# An antibody Fv against a GlnR-type regulator domain

The target is a Mycobacteriales protein containing the N-terminal domain of the transcription regulator GlnR.

Target sequence: MDLLLLTADPNPESVLPSLSLLAHNVRVAPTEVSSLMEAGNADVALVDARADLAAARGLCRLLGSTGSSVPVAAVLTEGGLVAVNADWGIDEFLLPGTGPAELDARLRLLVVRTRGVAAEETSGKVTLGSWSSTRGRTPRDCVDVPST

Starting antibody Fv: VH: DVQLQESGPSLVKPSQTLSLTCSVTGDSVRNRAVSWIRKFPGNRLEYMGYVIGDGTPHYNPSLKSRISITRDTSKNQYYLDLNSVTTEDTATYYCANFFFEYWGQGTLVTVSA VL: DIVLTQSPATLSVTPGNSVSLSCRASQSVGDRLHWYQQKSHESPRLLIKYASTLESGIPSRFRGRGRGTRFRLSINSVETEDFGMYFCQQSKSSTLTFGGGTKLEIK

Co-folded model of the target and the binder:
């Protein structure tokens, strides 16, 4: 899958080291509003929230303001987890030390959960071994995540 | 699919403000971000700026002293204001979604005395 | 600003033949280079994003390649509907810029 990683770190591999062990395409961009244009070519947006929680929260919220339905995951330290709430508008969080199997599983489930389940329920289509690309209402709204 | 439509005057006098509206329809998830691009006579394209859903704008530095891009989410409309125009601002003006996938048909604005 | 230089300015081709259009950047843009088609009296149409990714609904006869400062758009077996202007555009800088265009016309 195509991943957009938003980070100011001069060594982007340090954000989620396990990504280097996976077969995903990772596109790195700075933590600027103009970088959000690249979400249109991404399956998941990853926001580096390890160092500047306020800036990361702002960027996560802005992703929803671009008209993209891309799922958003924040990369947080353990200490940063206490600051996360529904106002972030994220679909997942990840720790930098997450192992490659867990990381890959979370990314796959994140994509399925945010675009597949609700659309499948509204369309009535089920395809064994694959997701339907038929669109219904915005998925999940049924994930009871307050939007702001 | 998203539909975008530019509207506004086709003729503006020098030193006045050029004001255009982009109306956005057709998306079950409303388009929350709009970009403005213009095409000069001679086929030169220029990125002007954008505004995203929270009202945050970005402007081409060449226009930053004269440009304002704003929105009204209740009407799903986006506005371009370009102050102190000259004949050099004669162009076809386009609005597009943030990702440049959908473009309006364009509106020709002529700046002439 | 990152300057994009397209060549040739005009390219004449007989339908059925193949062509290649060039775009050169004044500094590296990585793969953040996109191609648009614009026919007379129409709006620009996104063809290729990120140097080589074909936009949905674009025919497979279009192909992009390149990285850094040199990019090419190829059209295999040009069809009559392909005639028009072609622009490259970079998104490496927050100040987006376009190339001057290549006119593809019937020979």
């Amino acid at each position: 899958m195509d991943l957009l990683l938003l980070t100011a770190d001069p060594n982007p591999e340090s954000v989620l080291p396990s990504l280097s062990l996976l077969a995903h395409n990772v596109r790195v961009a700075p933590t600027e509003v103009s970088s959000l244009m690249e979400a249109g070519n991404a399956d998941v947006a990853l926001v580096d929230a390890r160092a500047d929680l306020a800036a990361a929260r702002g960027l996560c919220r802005l992703l929803g303001s671009t008209g993209s339905s891309v799922p958003v995951a924040a990369v947080l330290t353990e200490g940063g987890l206490v600051a996360v709430n529904a106002d972030w508008g994220i679909d997942e969080f990840l720790l930098p030390g997450t192992g490659p199997a867990e990381l890959d599983a979370r990314l796959r489930l994140l994509v399925v959960r945010t675009r597949g389940v609700a659309a499948e329920e509204t369309s009535g289509k089920v395809t064994l071994g694959s997701w339907s690309s038929t669109r219904g209402r915005t998925p999940r709204d049924c994930v009871d995540v307050p939007s702001t | 699919d998203v539909q975008l439509q530019e509207s506004g005057p086709s003729l503006v006098k020098p030193s006045q403000t050029l004001s255009l509206t982009c109306s956005v329809t057709g998306d079950s998830v409303r388009n929350r971000a709009v970009s403005w691009i213009r095409k000069f006579p001679g086929n030169r394209l220029e990125y002007m700026g954008y505004v995203i859903g929270d009202g945050t704008p970005h402007y081409n530095p060449s226009l930053k002293s004269r440009i304002s891009i704003t929105r009204d989410t209740s009407k799903n409309q986006y506005y371009l204001d370009l102050n102190s125009v000259t004949t050099e601002d004669t162009a076809t003006y386009y609005c597009a979604n943030f990702f440049f996938e959908y473009w309006g048909q364009g509106t020709l604005v002529t700046v002439s005395a | 600003d990152i300057v994009l230089t397209q060549s040739p300015a005009t390219l004449s081709v007989t339908p059925g033949n193949s062509v290649s259009l060039s775009c050169r950047a004044s500094q590296s843009v990585g793969d953040r280079l996109h191609w648009y088609q614009q026919k007379s009296h129409e709006s620009p149409r996104l063809l290729i994003k990120y140097a080589s990714t074909l936009e949905s609904g674009i025919p497979s006869r279009f192909r992009g390649r390149g990285r850094g400062t040199r990019f090419r758009l190829s059209i295999n077996s040009v069809e009559t509907e392909d005639f028009g202007m072609y622009f490259c555009q970079q998104s490496k800088s927050s100040t987006l810029t376009f190339g001057g265009g290549t006119k593809l016309e019937i020979k």

The site runs from a strand (Arg27 to Ala29) through a loop (Pro30, Glu32) into a helical stretch bearing Val33, Ser34, Leu36, Met37, Glu38 and Asn41. Alongside lie helical Leu62, Gly64 and Ser65, followed by Thr66 and Gly67 in a loop.

Binder residues carry the prefix H: (heavy chain) or L: (light chain), and target residues carry none. Numbering is sequential along each chain and follows no antibody scheme. All structures and binding effects here are computed, not observed.

## 1. L:D31P, L:Y50R and L:S91G

L:Asp31 forms a salt bridge with Arg27, L:Tyr50 lies against Arg27, Glu38 and Asn41, and L:Ser91 grazes Glu38. Together, these changes sharply weaken predicted affinity relative to the starting design.

No reliable pose emerges. Removing an acid and adding an arginine beside Arg27 may turn attraction into repulsion, though proline and glycine could also disturb their loops.

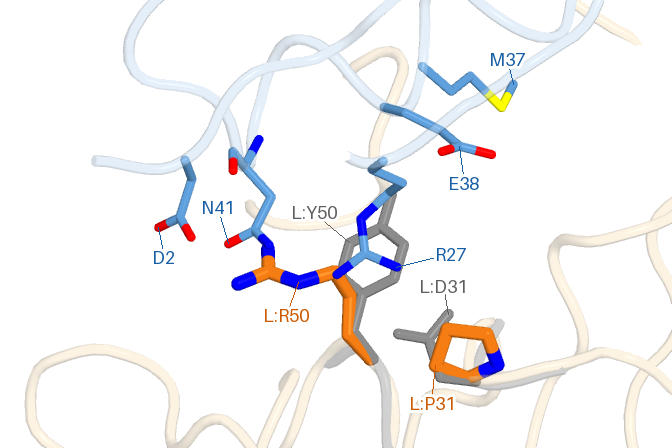
L:Y50R and L:D31P are overlaid on the earlier pose near Arg27, Glu38 and Asn41, with old side chains gray, new ones orange and target residues blue. Dashes in these pictures mark polar contacts in a single prediction; the discussion ignores those that don't recur across predictions.

## 2. H:Y50F, H:F99I and L:V29I

H:Tyr50 contacts Val33 and Met37 and hydrogen-bonds to the Ser34 backbone. H:Phe99 touches Met37, Ala39, Gly40, Thr66 and Ser68, while L:Val29 makes no lasting contact. The mutant is predicted to engage the target more strongly and becomes the best design so far.

H:Phe50 gives up the hydrogen bond but rests on Val33, Ser34 and Met37. H:Ile99 touches only Gly40, and L:Ile29 stays off the target. Elsewhere, H:Phe100 reaches Met37, H:His58 reaches Ser34 and H:Asp54 reaches Ser65. A smaller residue at H:99 may let its neighbors settle closer, but no change is tested alone.

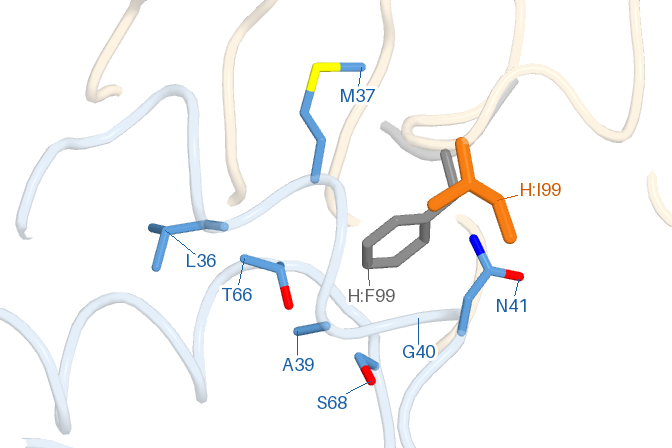
H:F99I is shown with Met37, Ala39, Gly40, Thr66 and Ser68.

## 3. H:V29N, H:F100Y and L:K49S

H:Val29 brushes Gly67, H:Phe100 rests on Met37, and the framework residue L:Lys49 hydrogen-bonds to Asn41. Under these changes, computed affinity falls steeply.

The complex has no dependable geometry. Serine is probably too short to reach Asn41, and a tyrosine hydroxyl may be costly to bury near Met37, but the effects cannot be separated.

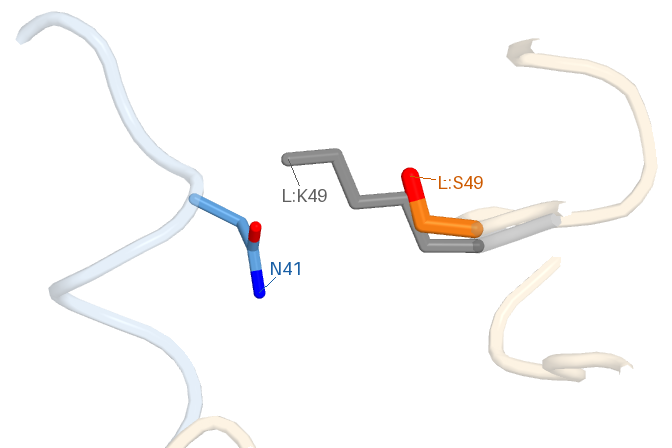
L:K49S is overlaid on the earlier pose beside Asn41.

## 4. H:F98W and L:S91D

H:Phe98, in CDR-H3, nestles against Leu36, Met37 and Thr66, while L:Ser91 lies at the edge of Glu38. Swapped into the best design so far, the pair severely impairs predicted binding.

The mutant cannot be placed with confidence. Tryptophan may overfill the space that phenylalanine occupies, and aspartate would bring a negative charge near Glu38.

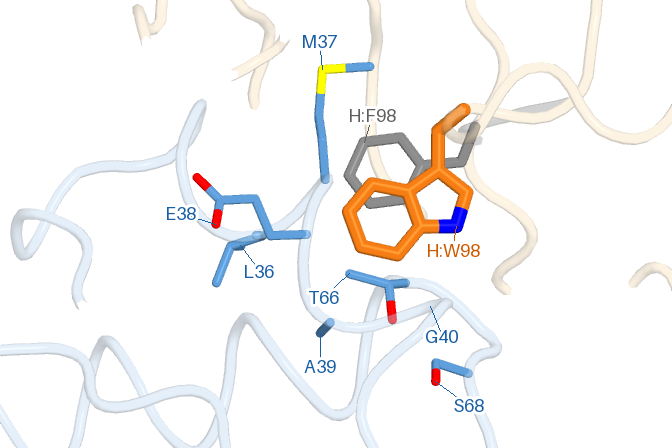
H:F98W is shown among Leu36, Met37 and Thr66.

## 5. H:V29M, H:F50R and L:S91T

H:Phe50 covers Val33, Ser34 and Met37, whereas H:Val29 and L:Ser91 only skim Gly67 and Glu38, respectively. The model says these changes greatly weaken the interface.

No convincing pose results. Arginine is a plausible cause, since it puts a charge on a largely nonpolar patch, but it is not tested alone.

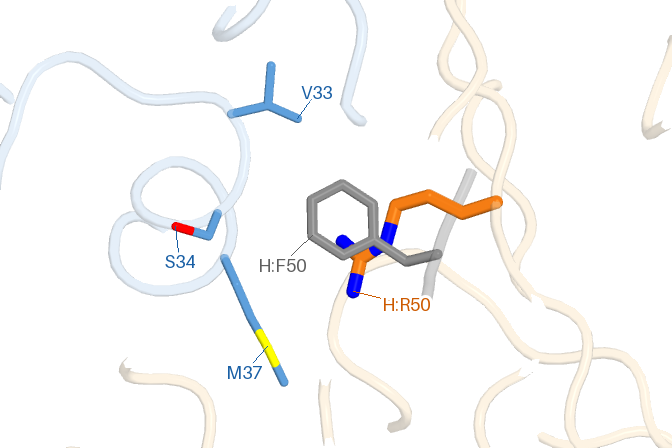
H:F50R is shown beside Val33, Ser34 and Met37.

## 6. H:V29Y, H:I52F and H:F98R

H:Val29 lightly touches Gly67, H:Ile52 contacts Leu62, Ser65 and Thr66, and H:Phe98 sits against Leu36, Met37 and Thr66. This combination lowers predicted affinity by a wide margin.

The binding mode is again uncertain. Burying arginine against Leu36 and Met37 would strip water from its charge without supplying a partner, although either accompanying change could contribute.

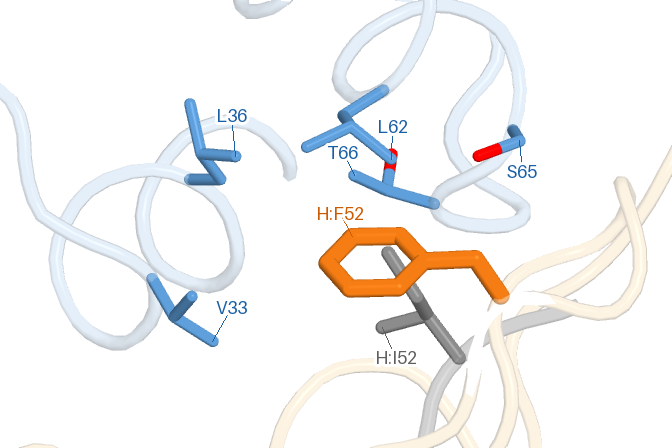
H:I52F is shown with Val33, Leu36, Leu62, Ser65 and Thr66.

## 7. H:I52F and L:S91T

H:Ile52 lies on Leu62, Ser65 and Thr66, and L:Ser91 has only a glancing contact with Glu38. This mutant is expected to engage the target more strongly and becomes the best design so far.

H:Phe52 keeps the isoleucine's contacts and adds Val33 and Leu36, apparently bridging the two helical segments. L:Thr91 meets Met37, and its backbone hydrogen-bonds to Ser34. Nearby, H:Thr56 shifts from Val33 to Leu62, and H:His58 from Ser34 to Val33.

Better filling of nonpolar space may explain the gain, though the credit cannot be divided. The two changes appeared separately in mutants 5 and 6, so a poor combination need not condemn each of its members.

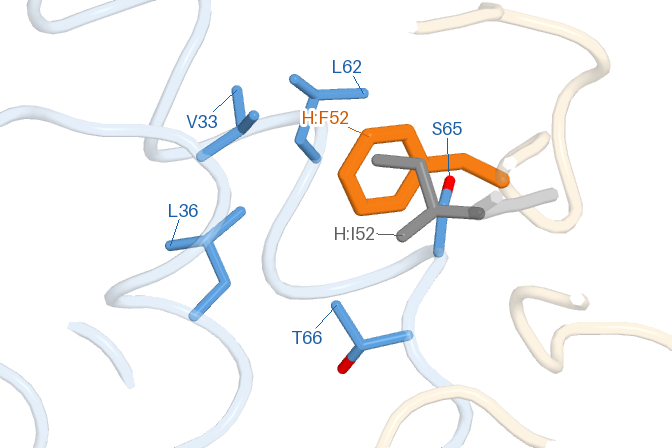
H:I52F is shown amid Val33, Leu36, Leu62, Ser65 and Thr66.

## 8. H:A33N and L:L96T

H:Ala33 sits at the fringe of Ser65 and Thr66, and L:Leu96 presses on Met37. With both changes, modelled affinity drops heavily.

No trustworthy pose is found. Asparagine may crowd the space near Thr66, while the shorter, more polar threonine may cover Met37 poorly.

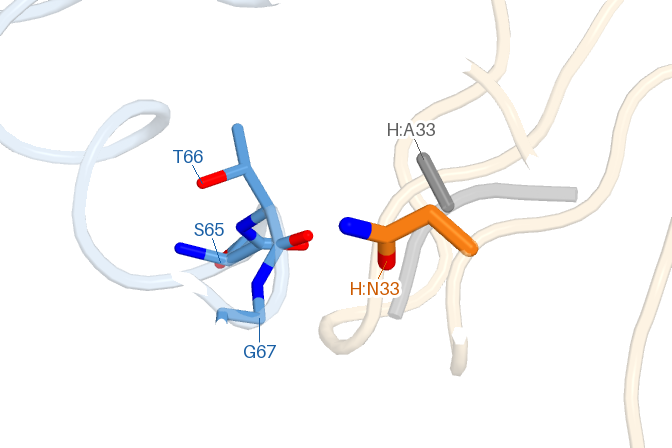
H:A33N is overlaid on the earlier pose near Ser65, Thr66 and Gly67.

## 9. L:L96H

L:Leu96, in CDR-L3, is one of the nonpolar side chains around Met37. Introduced alone into the best design so far, histidine greatly impairs predicted binding.

L:His96 still touches Met37, but H:Ile99 loses that residue, H:Phe52 loses Ser65 and L:Arg32 loses Ala29. New hydrogen bonds from L:Lys49 to Asn41 and from L:Tyr50 to Glu38 do not compensate. As mutant 8 also suggests, a polar side chain seems a poor partner for the methionine here.

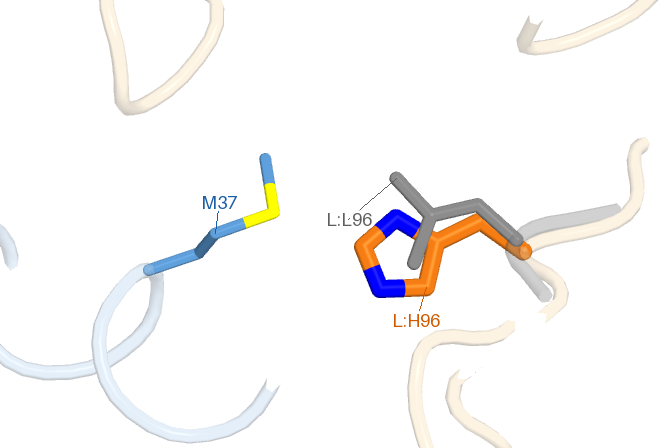
L:L96H is shown beside Met37, with the earlier binder overlaid on the new pose.

## 10. H:N31H

H:Asn31, in CDR-H1, makes only faint contact with Ser65, Thr66 and Gly67. The model says histidine leaves the interface about as strong as before, so the change is not kept.

H:His31 leans on Ser65 and forms a backbone-to-backbone hydrogen bond with Gly67. At this edge of the site, such contacts may merely replace interactions with water.

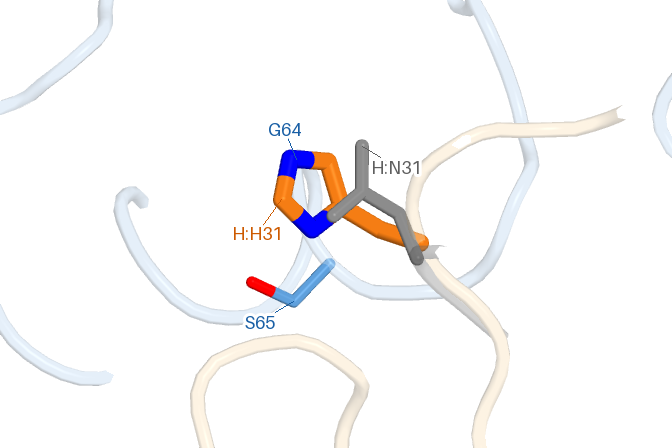
H:N31H is shown near Gly64 and Ser65, with the earlier binder overlaid on the new pose.

## 11. L:R32K

L:Arg32 forms a salt bridge with Glu38, hydrogen-bonds to the Val28 backbone and touches Ala29, all close to the like charge of Arg27. Lysine markedly weakens predicted affinity.

L:Lys32 keeps the salt bridge and the nearness to Arg27, but loses Val28 and Ala29. CDR-L3 loosens too: L:Thr91, L:Lys92 and L:Ser94 lose contacts with Ser34, Pro30 and Glu32, respectively. Charge alone appears insufficient, probably because arginine's broad guanidinium group can hold the strand and helix at once.

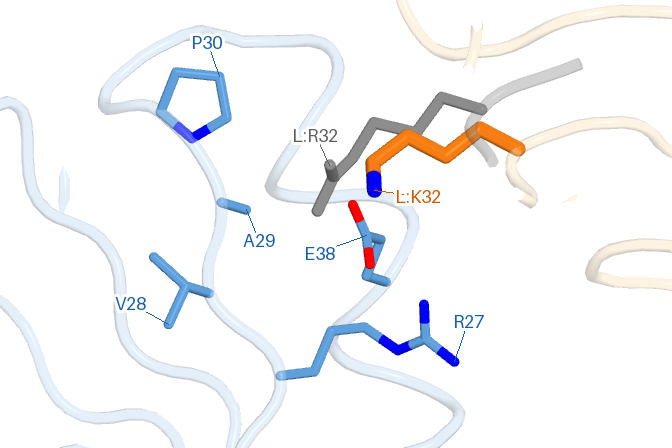
L:R32K is shown with Arg27, Val28, Ala29, Pro30 and Glu38.

## 12. H:T56V, H:H58N and L:T91S

H:Thr56 touches Leu62, H:His58 touches Val33, and L:Thr91 contacts Met37 and Ser34. The mutant is predicted to engage the target much less strongly than the best design so far.

H:Val56 retains Leu62, but H:Asn58 hardly reaches Val33, and L:Ser91 only grazes Glu38. Light-chain contacts with Ala29, Pro30 and Glu32 also disappear. The threonine methyl may help seat CDR-L3, consistent with mutant 7, though the heavy-chain changes may share the blame.

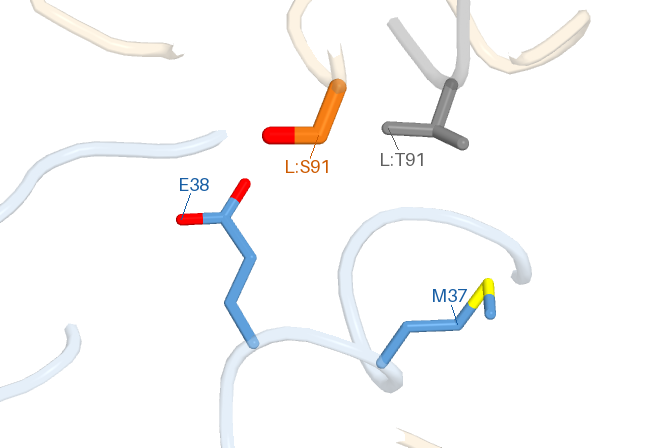
L:T91S is shown near Met37 and Glu38.

## 13. L:K92L

L:Lys92, in CDR-L3, lies against Pro30. Under this single change, computed affinity rises, and the mutant becomes the best design so far.

L:Leu92 keeps the Pro30 contact, and its backbone gains a hydrogen bond to Ser34. Lysine had no salt bridge to give up, and a branched hydrocarbon probably suits the proline ring better, letting the loop settle against the target.

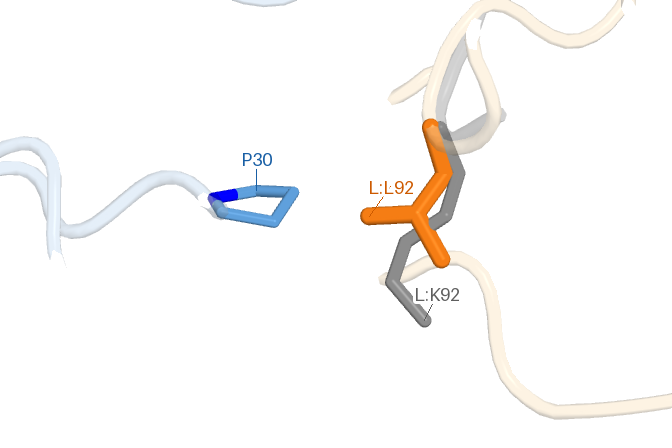
L:K92L is shown beside Pro30.

## 14. H:D54W

H:Asp54, in CDR-H2, rests against Ser65. Placed in the best design so far, tryptophan strongly impairs predicted binding.

With no credible pose, contacts cannot explain the loss. The bulky ring may distort the loop beside H:Gly53, whose backbone bonds to Ser65, or the aspartate's charge may be useful near Arg61.

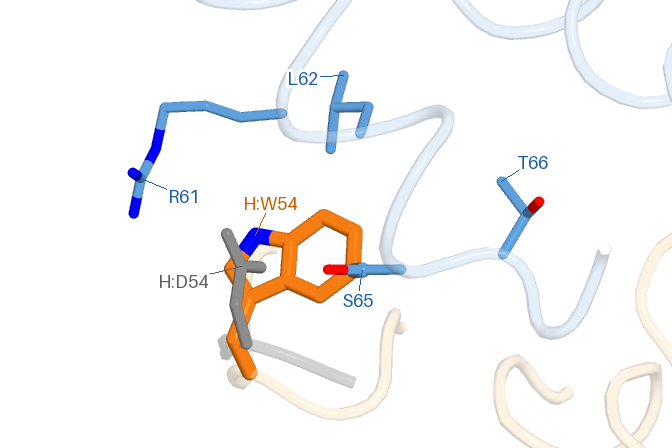
H:D54W is shown with Arg61, Leu62, Ser65 and Thr66.

## The final design and what the target favors

The best design overall is mutant 13, which carries H:Y50F, H:I52F, H:F99I, L:V29I, L:S91T and L:K92L. It is predicted to bind far better than the starting design, with a confidently modelled interface.

Final design: VH: DVQLQESGPSLVKPSQTLSLTCSVTGDSVRNRAVSWIRKFPGNRLEYMGFVFGDGTPHYNPSLKSRISITRDTSKNQYYLDLNSVTTEDTATYYCANFIFEYWGQGTLVTVSA VL: DIVLTQSPATLSVTPGNSVSLSCRASQSIGDRLHWYQQKSHESPRLLIKYASTLESGIPSRFRGRGRGTRFRLSINSVETEDFGMYFCQQTLSSTLTFGGGTKLEIK

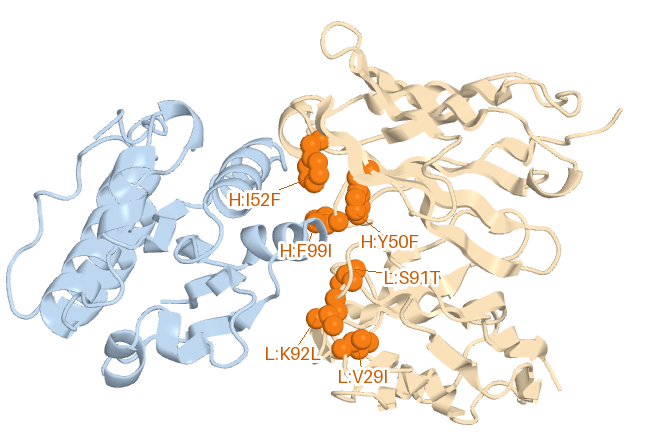
The whole final complex shows the target in pale blue and the binder in pale orange, with side chains that differ from the start as orange spheres.

The predictions favor a nonpolar enclosure for Met37, built from H:Phe50, H:Phe98, H:Ile99, H:Phe100, L:Thr91 and L:Leu96. Beside it, the ring of H:Phe52 spans Val33, Leu36 and Leu62, and L:Leu92 covers Pro30.

Around this core, they favor precisely placed polar groups. L:Arg32 links Glu38 to the Val28 backbone, L:Asp31 pairs with Arg27, and CDR-L3, notably L:Ser94, hydrogen-bonds to Glu32 and Ser34. On the other flank, H:Arg32 and H:Gly53 hold the backbone at Gly64 and Ser65, while H:31 accepts asparagine or histidine.

Single changes argue most clearly against histidine at L:96, lysine at L:32 and tryptophan at H:54. Combined changes suggest, less firmly, avoiding arginine at H:50 or H:98, extra bulk at H:98, and like charges facing Arg27 or Glu38.